Substitutions in a minibinder against mitochondrial ATP synthase subunit delta

The target is the delta subunit of the mitochondrial ATP synthase F(1) complex.

Target sequence: STLMVMSAERSRGGESEPPAPPSVGHPAAGPAAMAFTFASPTQVFYNGAAVKQVDVPTLTGSFGILAAHVPTLQVLKPGVVTVYGEDGTATKYFVSSGSVTVNADSTVQVLAEEAVTMDMLDLATAKSNLEKAISEVAAASDEAAKAEAQIKVEANEALVKALE

Starting binder: MTIDEFAEYMKEYFSKTKLRTKEDRKIYLNIIINQRKDASDEELEKLVDRRVRIIYRAYKRYGEKDKKPFDKEKFRNKFLEMIKENRQ

Predicted complex (target, then binder):
């Protein structure tokens, strides 16, 4: 059978460098990459793209999604979404809020209120926006205005932390 | 209304944003529809209201503010109608 021949070739091919530590724990040669879609009201970043892994910022921390992940729907905090392409490249996006859906068919969708690639962001501007948001909390005249300003503080704090 | 018709309707507000094509708008809408597939009618209205607020903020930041005022209630009603017709 061809399985017997391929098994012997894999053992022999692995002899030269069998313990390759890169991608350990990442099934780069796994069955199928997930089909990933990532959009905001103003931009589509990915549309059914084959990706290896997506890390998303959730209430309990950064959450890694691989193709075999169980179905789930989660709310995202302000923070960094990292998309790992099949070639191992990582692209980082900052999202202000959103949700992630993992479906039984290995499709994954991220929907963000606002999202931008990290390389389009400026730390000094983020710090200035944080200071403005803090001032808005202090100047708020009612609880609705204060709550809105506090949301801005949270988002800008996360952005500053991500850029530092 | 269909997803296609609503995506064309959205053009009135977003033609100068990065969602310039009808296809990009349909991608965004399909994500929302899929996330709301199992919502009760009561839950759906609350989720649509939240989604419309998000879209309205994006319109204010990136949309064609000078051509047509954004009628939030009309947009909401069309959005709700579209989701109800297309999640089934």
């Amino acid at each position: 059978s061809t399985l017997m021949v391929m098994s012997a070739e894999r053992s022999r091919g692995g002899e030269s460098e069998p313990p390759a530590p890169p991608s350990v724990g990442h099934p780069a040669a796994g069955p199928a990459a997930m089909a990933f879609t990532f959009a905001s009201p103003t931009q589509v970043f990915y549309n059914g793209a084959a990706v290896k892994q997506v890390d998303v910022p959730t209430l309990t921390g950064s959450f890694g999604i691989l193709a075999a992940h169980v179905p789930t729907l989660q709310v995202l905090k302000p923070g960094v979404v990292t998309v790992y392409g099949e070639d191992g490249t990582a692209t980082k996006y900052f999202v202000s809020s959103g949700s992630v859906t993992v479906n039984a068919d290995s499709t994954v969708q991220v929907l963000a209120e606002e999202a931008v690639t990290m390389d389009m962001l400026d730390l000094a501007t983020a710090k200035s926006n944080l200071e403005k948001a803090i001032s808005e909390v202090a100047a708020a005249s009612d609880e609705a205005a204060k709550a809105e300003a506090q949301i801005k503080v949270e988002a800008n704090e996360a952005l500053v932390k991500a850029l530092e | 209304m269909t997803i296609d018709e609503f995506a064309e309707y959205m053009k009135e507000y977003f033609s100068k944003t990065k969602l310039r094509t009808k296809e990009d708008r349909k991608i965004y809408l399909n994500i929302i529809i899929n996330q709301r597939k199992d919502a009760s009618d009561e839950e759906l209205e609350k989720l649509v209201d939240r989604r419309v607020r998000i879209i309205y903020r994006a319109y204010k930041r990136y949309g064609e503010k000078d051509k047509k005022p954004f009628d939030k209630e009309k947009f909401r009603n069309k959005f709700l109608e579209m989701i109800k017709e297309n999640r089934q």

All structures and binding changes described here are a computational model's predictions, not experimental observations.

1. What does D24->I, in helix 2 of the starting binder, do? Prediction: It weakens binding. D24 rests against the target's V44, but with isoleucine the model cannot place the binder confidently. A hydrophobic side chain might seem a natural partner for valine, so the contact does not explain the loss. The starting design stays as the current lead.

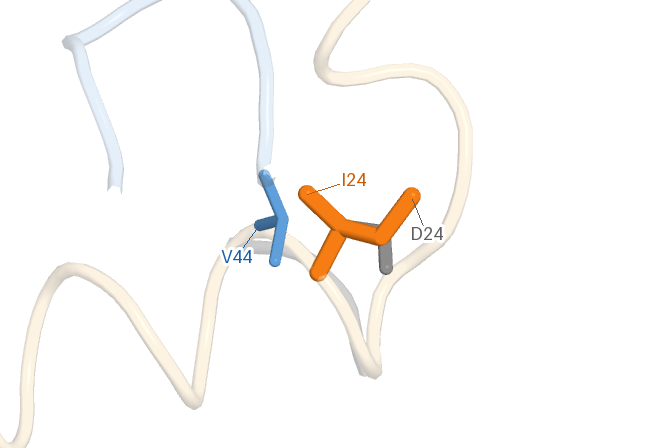
D24->I near target V44, overlaid on the earlier pose, with the old side chain gray, the new one orange and target residues blue. Here and below, any dashes link polar atoms that lie close in one sampled model; only those that persist from model to model count as bonds in the text.

2. How does Y28->H, also in helix 2, compare with the current lead? Prediction: It scores below it. The tyrosine lies across the target's S40, P41 and L111, whereas the histidine candidate has no reliable docked position. Histidine's smaller, more polar ring probably covers the proline and leucine less well.

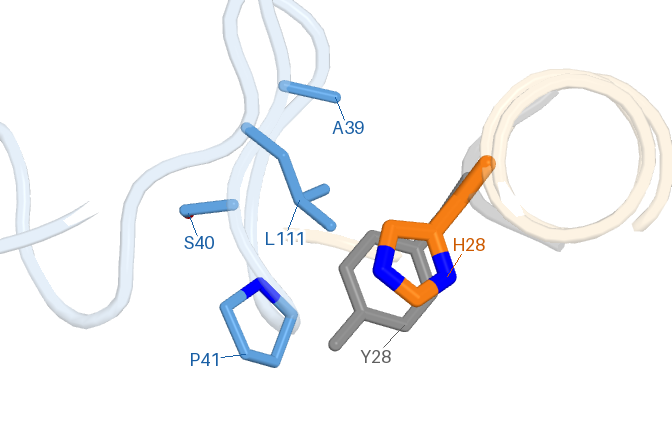
Y28->H overlaid on the earlier pose, with target A39, S40, P41 and L111.

3. What follows from K18->H, in the binder loop before helix 2? Prediction: The substitution is neutral. K18 touches target Q43 and shares a backbone hydrogen bond with target T42, while H18 only leans on T42. Elsewhere, binder N34 gains hydrogen bonds to target N103 and Q109, and binder Q35 settles against target T101. These changes may offset one another, and the lead keeps its lysine.

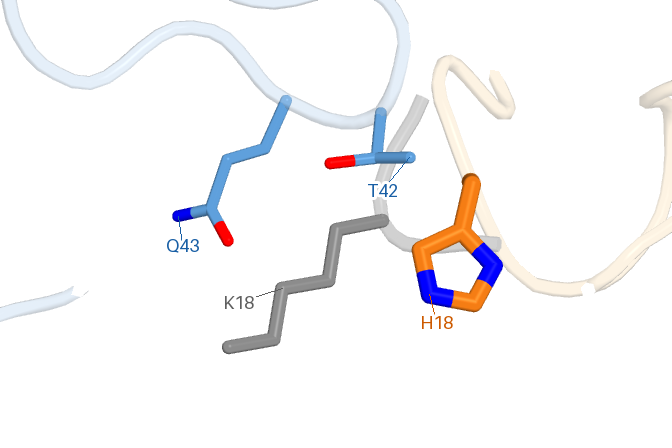
K18->H beside target T42 and Q43.

4. What is the effect of shortening a helix 2 side chain with I31->V? Prediction: Binding is about the same. I31 contacts the target's T37, Q109 and L111, all in strands. Valine keeps the last two but no longer reaches T37, and binder N34 picks up a hydrogen bond to target Q109. The T37 contact appears dispensable here, though the substitution is not carried forward.

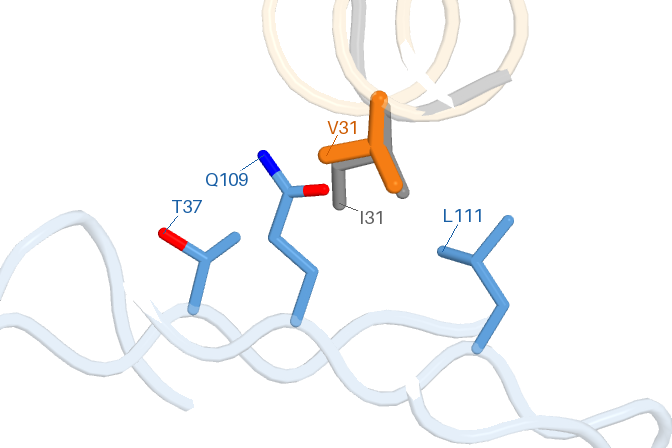
I31->V with target T37, Q109 and L111.

5. And I31->L at the same position? Prediction: This candidate scores level with the current lead. Leucine meets the same target residues as isoleucine: T37, Q109 and L111. Together with the valine result, this suggests that the patch accepts aliphatic side chains with little regard for their branching. I31 stays.

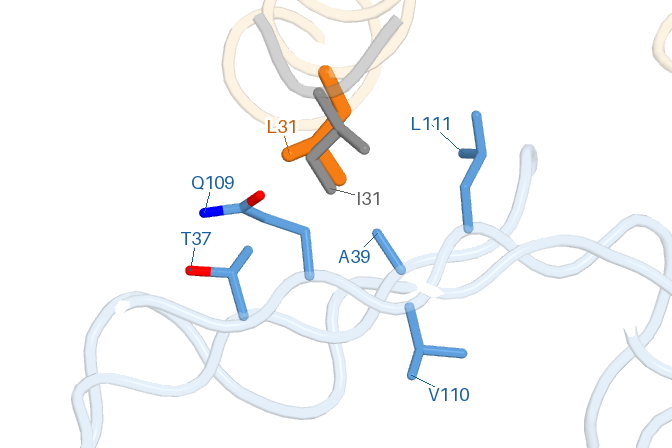
I31->L among target T37, A39, Q109, V110 and L111.

6. How does the binder fare with Q35->L, further along helix 2? Prediction: It binds far worse. The glutamine amide hydrogen-bonds to the target's S99 and T101, and with leucine no trustworthy complex emerges. Leucine is similar in size but can neither donate nor accept a side-chain hydrogen bond, so it would probably leave those two hydroxyls without a partner.

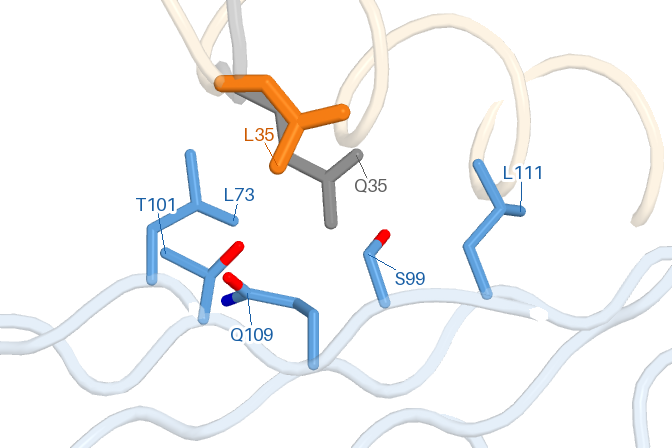
Q35->L overlaid on the earlier pose, with target L73, S99, T101, Q109 and L111.

7. What does D49->S do in helix 3? Prediction: It strengthens binding, and this candidate becomes the current lead. Neither aspartate nor serine makes lasting contact with the target, so the effect is presumably indirect. Binder N34 gains hydrogen bonds to target N103 and Q109, but these also appeared in the neutral K18->H candidate and cannot by themselves explain the gain.

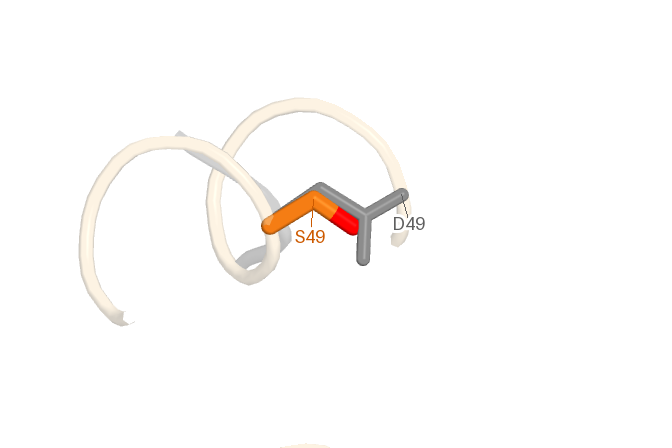
D49->S, with no target residue close enough to be drawn.

8. With S49 in place, what comes of R20->L, in the loop before helix 2? Prediction: A gain, making this candidate the current lead. The arginine has no persistent target contact, whereas leucine nestles against the target's P41, T42 and Q43. Binder Y59 also gains a hydrogen bond to the backbone of P41, while binder K18 gives up its contact with Q43 and its salt bridge and packing with target E17. A compact nonpolar side chain probably suits this proline-containing turn better than a long, charged one.

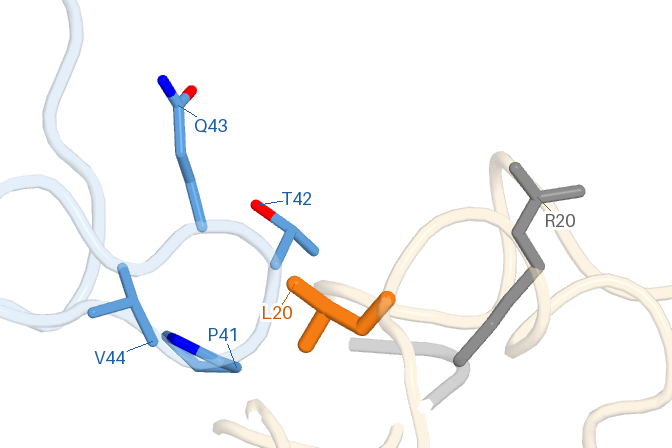
R20->L beside target P41, T42, Q43 and V44.

9. How does placing a charge in helix 2 with Y28->E affect binding? Prediction: The substitution is deleterious. Glutamate stays against target S40 and P41 and adds A39, but loses the ring's contact with L111. Binder A58 and Y59 both let go of P41. New contacts, from binder L20 to target V44, binder I32 to L111 and binder R25 to the P41 backbone, do not make up the difference. A carboxylate is likely a poor cover for this largely nonpolar surface.

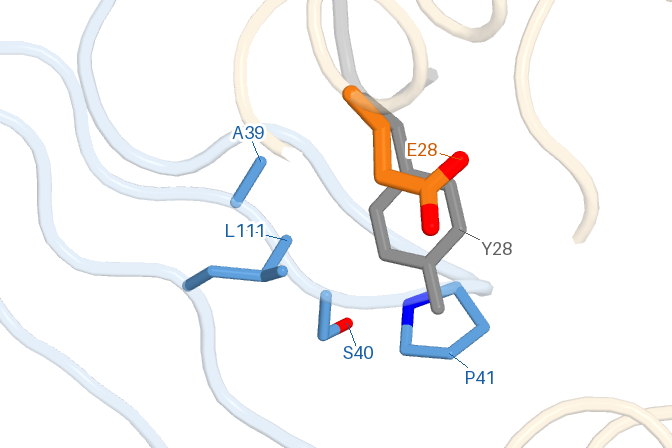
Y28->E with target A39, S40, P41 and L111.

10. What about I32->V, one helical turn further on? Prediction: Binding is essentially unchanged. In the current lead, I32 only grazes the target's L111, and valine does the same. Removing one carbon from so marginal a contact seems to matter little, and the lead retains isoleucine.

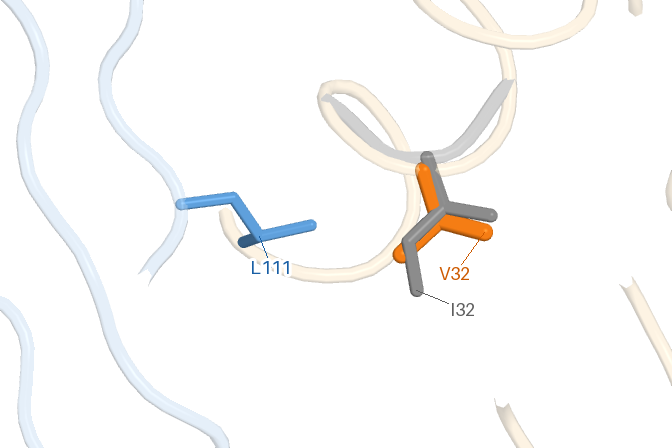
I32->V near target L111.

11. What happens when R51->E reverses a charge in helix 3? Prediction: The binder binds better, and E51 joins S49 and L20 in the current lead. Both arginine and glutamate merely brush the target's L111, so direct contacts do not account for the gain. One possibility is that the negative charge steadies the binder itself, which has several lysines and arginines nearby.

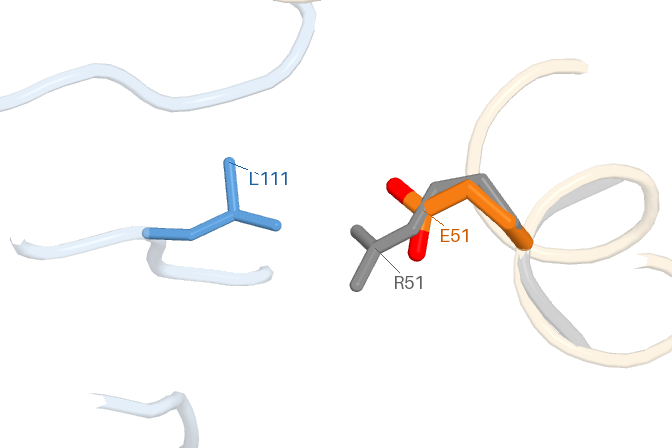
R51->E near target L111.

12. Where does L19->Y, in the loop before helix 2, rank? Prediction: Below the current lead. L19 by now makes only glancing contact with target T42, and tyrosine holds no contact with the target. Its neighbor L20 loses target P41, although binder I32 closes onto target L111. The bulkier ring may shift the loop so that L20 sits less well.

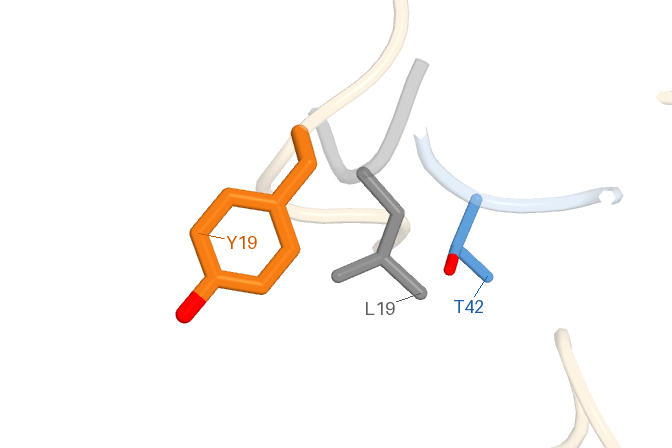
L19->Y near target T42.

13. What does an aromatic ring do in helix 3, with E51->F? Prediction: It weakens binding greatly. E51 is just within reach of target L111, which might seem to invite a hydrophobic partner, yet the phenylalanine candidate cannot be docked with confidence. Either the added bulk or the missing charge could be responsible.

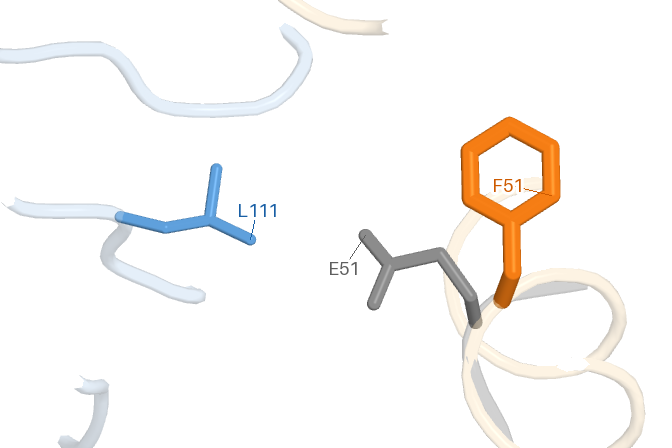
E51->F overlaid on the earlier pose, near target L111.

14. And a small side chain there, with E51->A? Prediction: A large loss. Alanine lacks even the glutamate's faint contact with target L111, but that seems too little to explain the drop. Since arginine, phenylalanine and alanine all score below glutamate, bulk alone is not the issue. The carboxylate itself probably matters, by a route the contacts do not reveal.

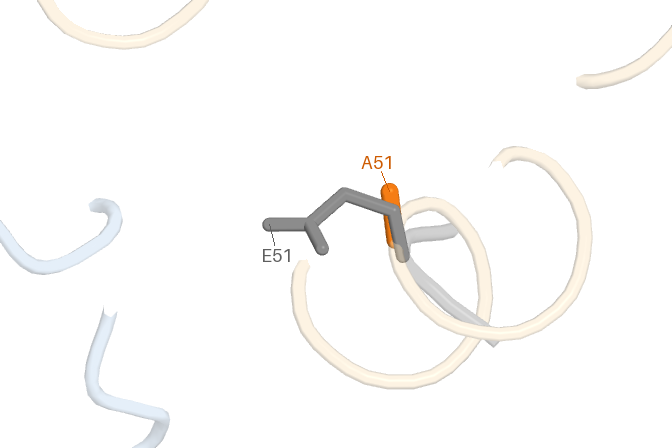
E51->A, with no target residue close enough to be drawn.

15. How does Y28->V, a small hydrophobic residue in helix 2, perform? Prediction: It scores far below the current lead. Where tyrosine sits firmly on target S40, P41 and L111, valine only skims those residues, along with A39 and V44. Binder L20 and A58 lose P41, while binder I32 gains contact with L111. Histidine, glutamate and valine all fall short, suggesting that the site needs a large ring to span it.

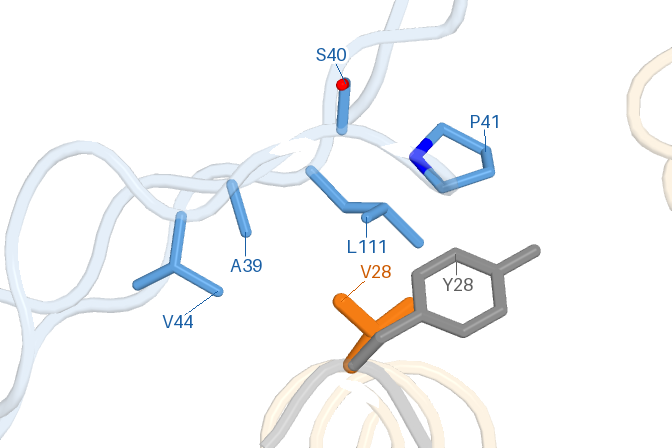
Y28->V with target A39, S40, P41, V44 and L111.

16. What is the result of N34->S in helix 2? Prediction: The substitution is strongly deleterious. N34 hydrogen-bonds to target N103 and Q109 and also lies against Q109. Serine keeps none of this, probably because it is too short. At the other end of the interface, binder L20, A58 and Y59 all lose their contacts with target P41, so the asparagine may help set the position of the whole binder.

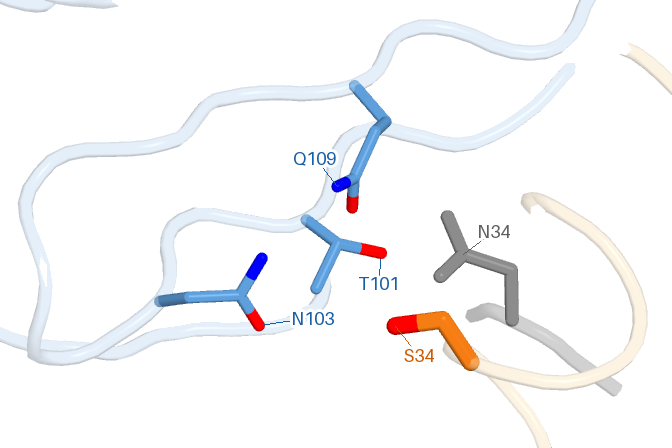
N34->S facing target T101, N103 and Q109.

17. What does Q35->V do at the neighboring position? Prediction: Binding is much weaker. In the current lead, Q35 rests on target L73 and hydrogen-bonds to S99 and T101. Valine makes only light contact with L73 and T101, and binder N34 loses its hydrogen bonds to target N103 and Q109 as well. As with leucine, the likely cause is a nonpolar side chain facing hydroxyls that need a polar partner.

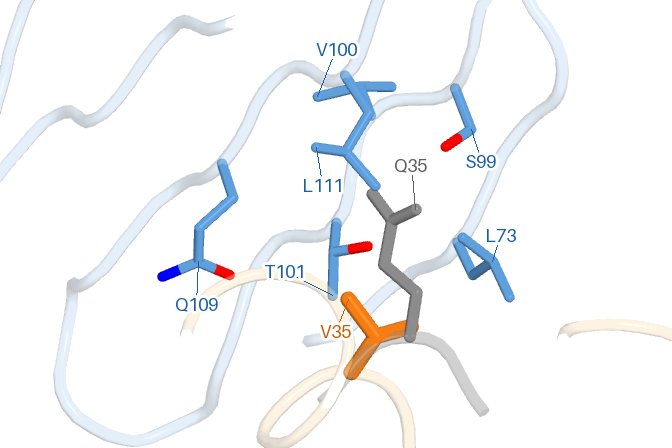
Q35->V with target L73, S99, V100, T101, Q109 and L111.

18. What is the effect of R57->V in helix 3? Prediction: It is neutral. R57 forms a salt bridge with target E113, which valine gives up for a slight touch on target T2, while binder I32 gains contact with target L111. The salt bridge may be worth little, as is common for charge pairs exposed to water. The lead keeps R57.

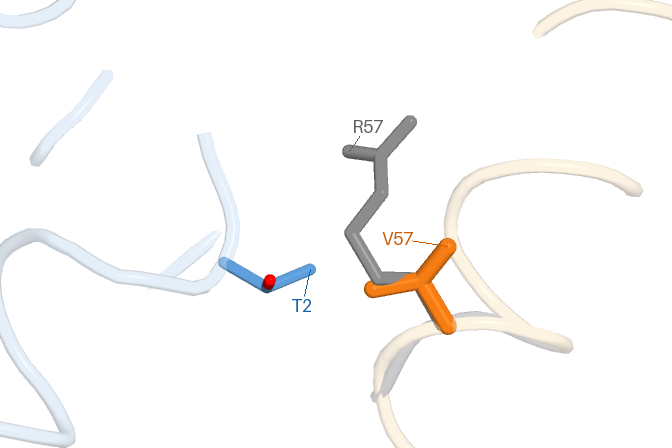
R57->V near target T2.

The best design overall is candidate 11, which carries D49->S, R20->L and R51->E. It is predicted to bind far better than the starting binder, and its interface is modelled with confidence.

Final binder: MTIDEFAEYMKEYFSKTKLLTKEDRKIYLNIIINQRKDASDEELEKLVSREVRIIYRAYKRYGEKDKKPFDKEKFRNKFLEMIKENRQ

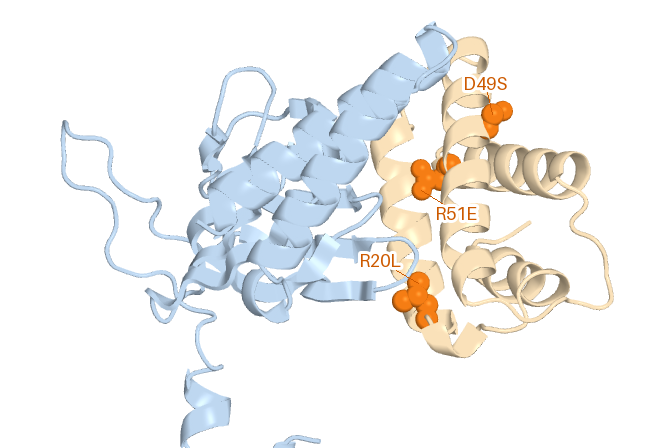
The final complex, with the target pale blue, the binder pale orange and the side chains that differ from the start shown as orange spheres.

The predictions favor a binder that covers the target's P41 turn and the nearby L111 with broad, mostly nonpolar side chains. Tyrosine at binder position 28 spans the two, and leucine at 20 covers the turn, with A58, Y59 and Y62 adding contacts there that were not tested by substitution. At position 31, isoleucine, leucine and valine serve about equally. On the target's polar strand surface, the predictions favor amides: N34 for target N103 and Q109, and Q35 for target S99 and T101. They also favor glutamate at 51 and serine over aspartate at 49, although neither makes substantial contact.

The substitutions to avoid, on these predictions, are smaller or charged replacements for Y28, serine at 34, aliphatic residues at 35, loss of the carboxylate at 51, isoleucine at 24 and tyrosine at 19. Binder positions 18, 32 and 57 each tolerate the one replacement tried, and the salt bridge to target E113 appears optional.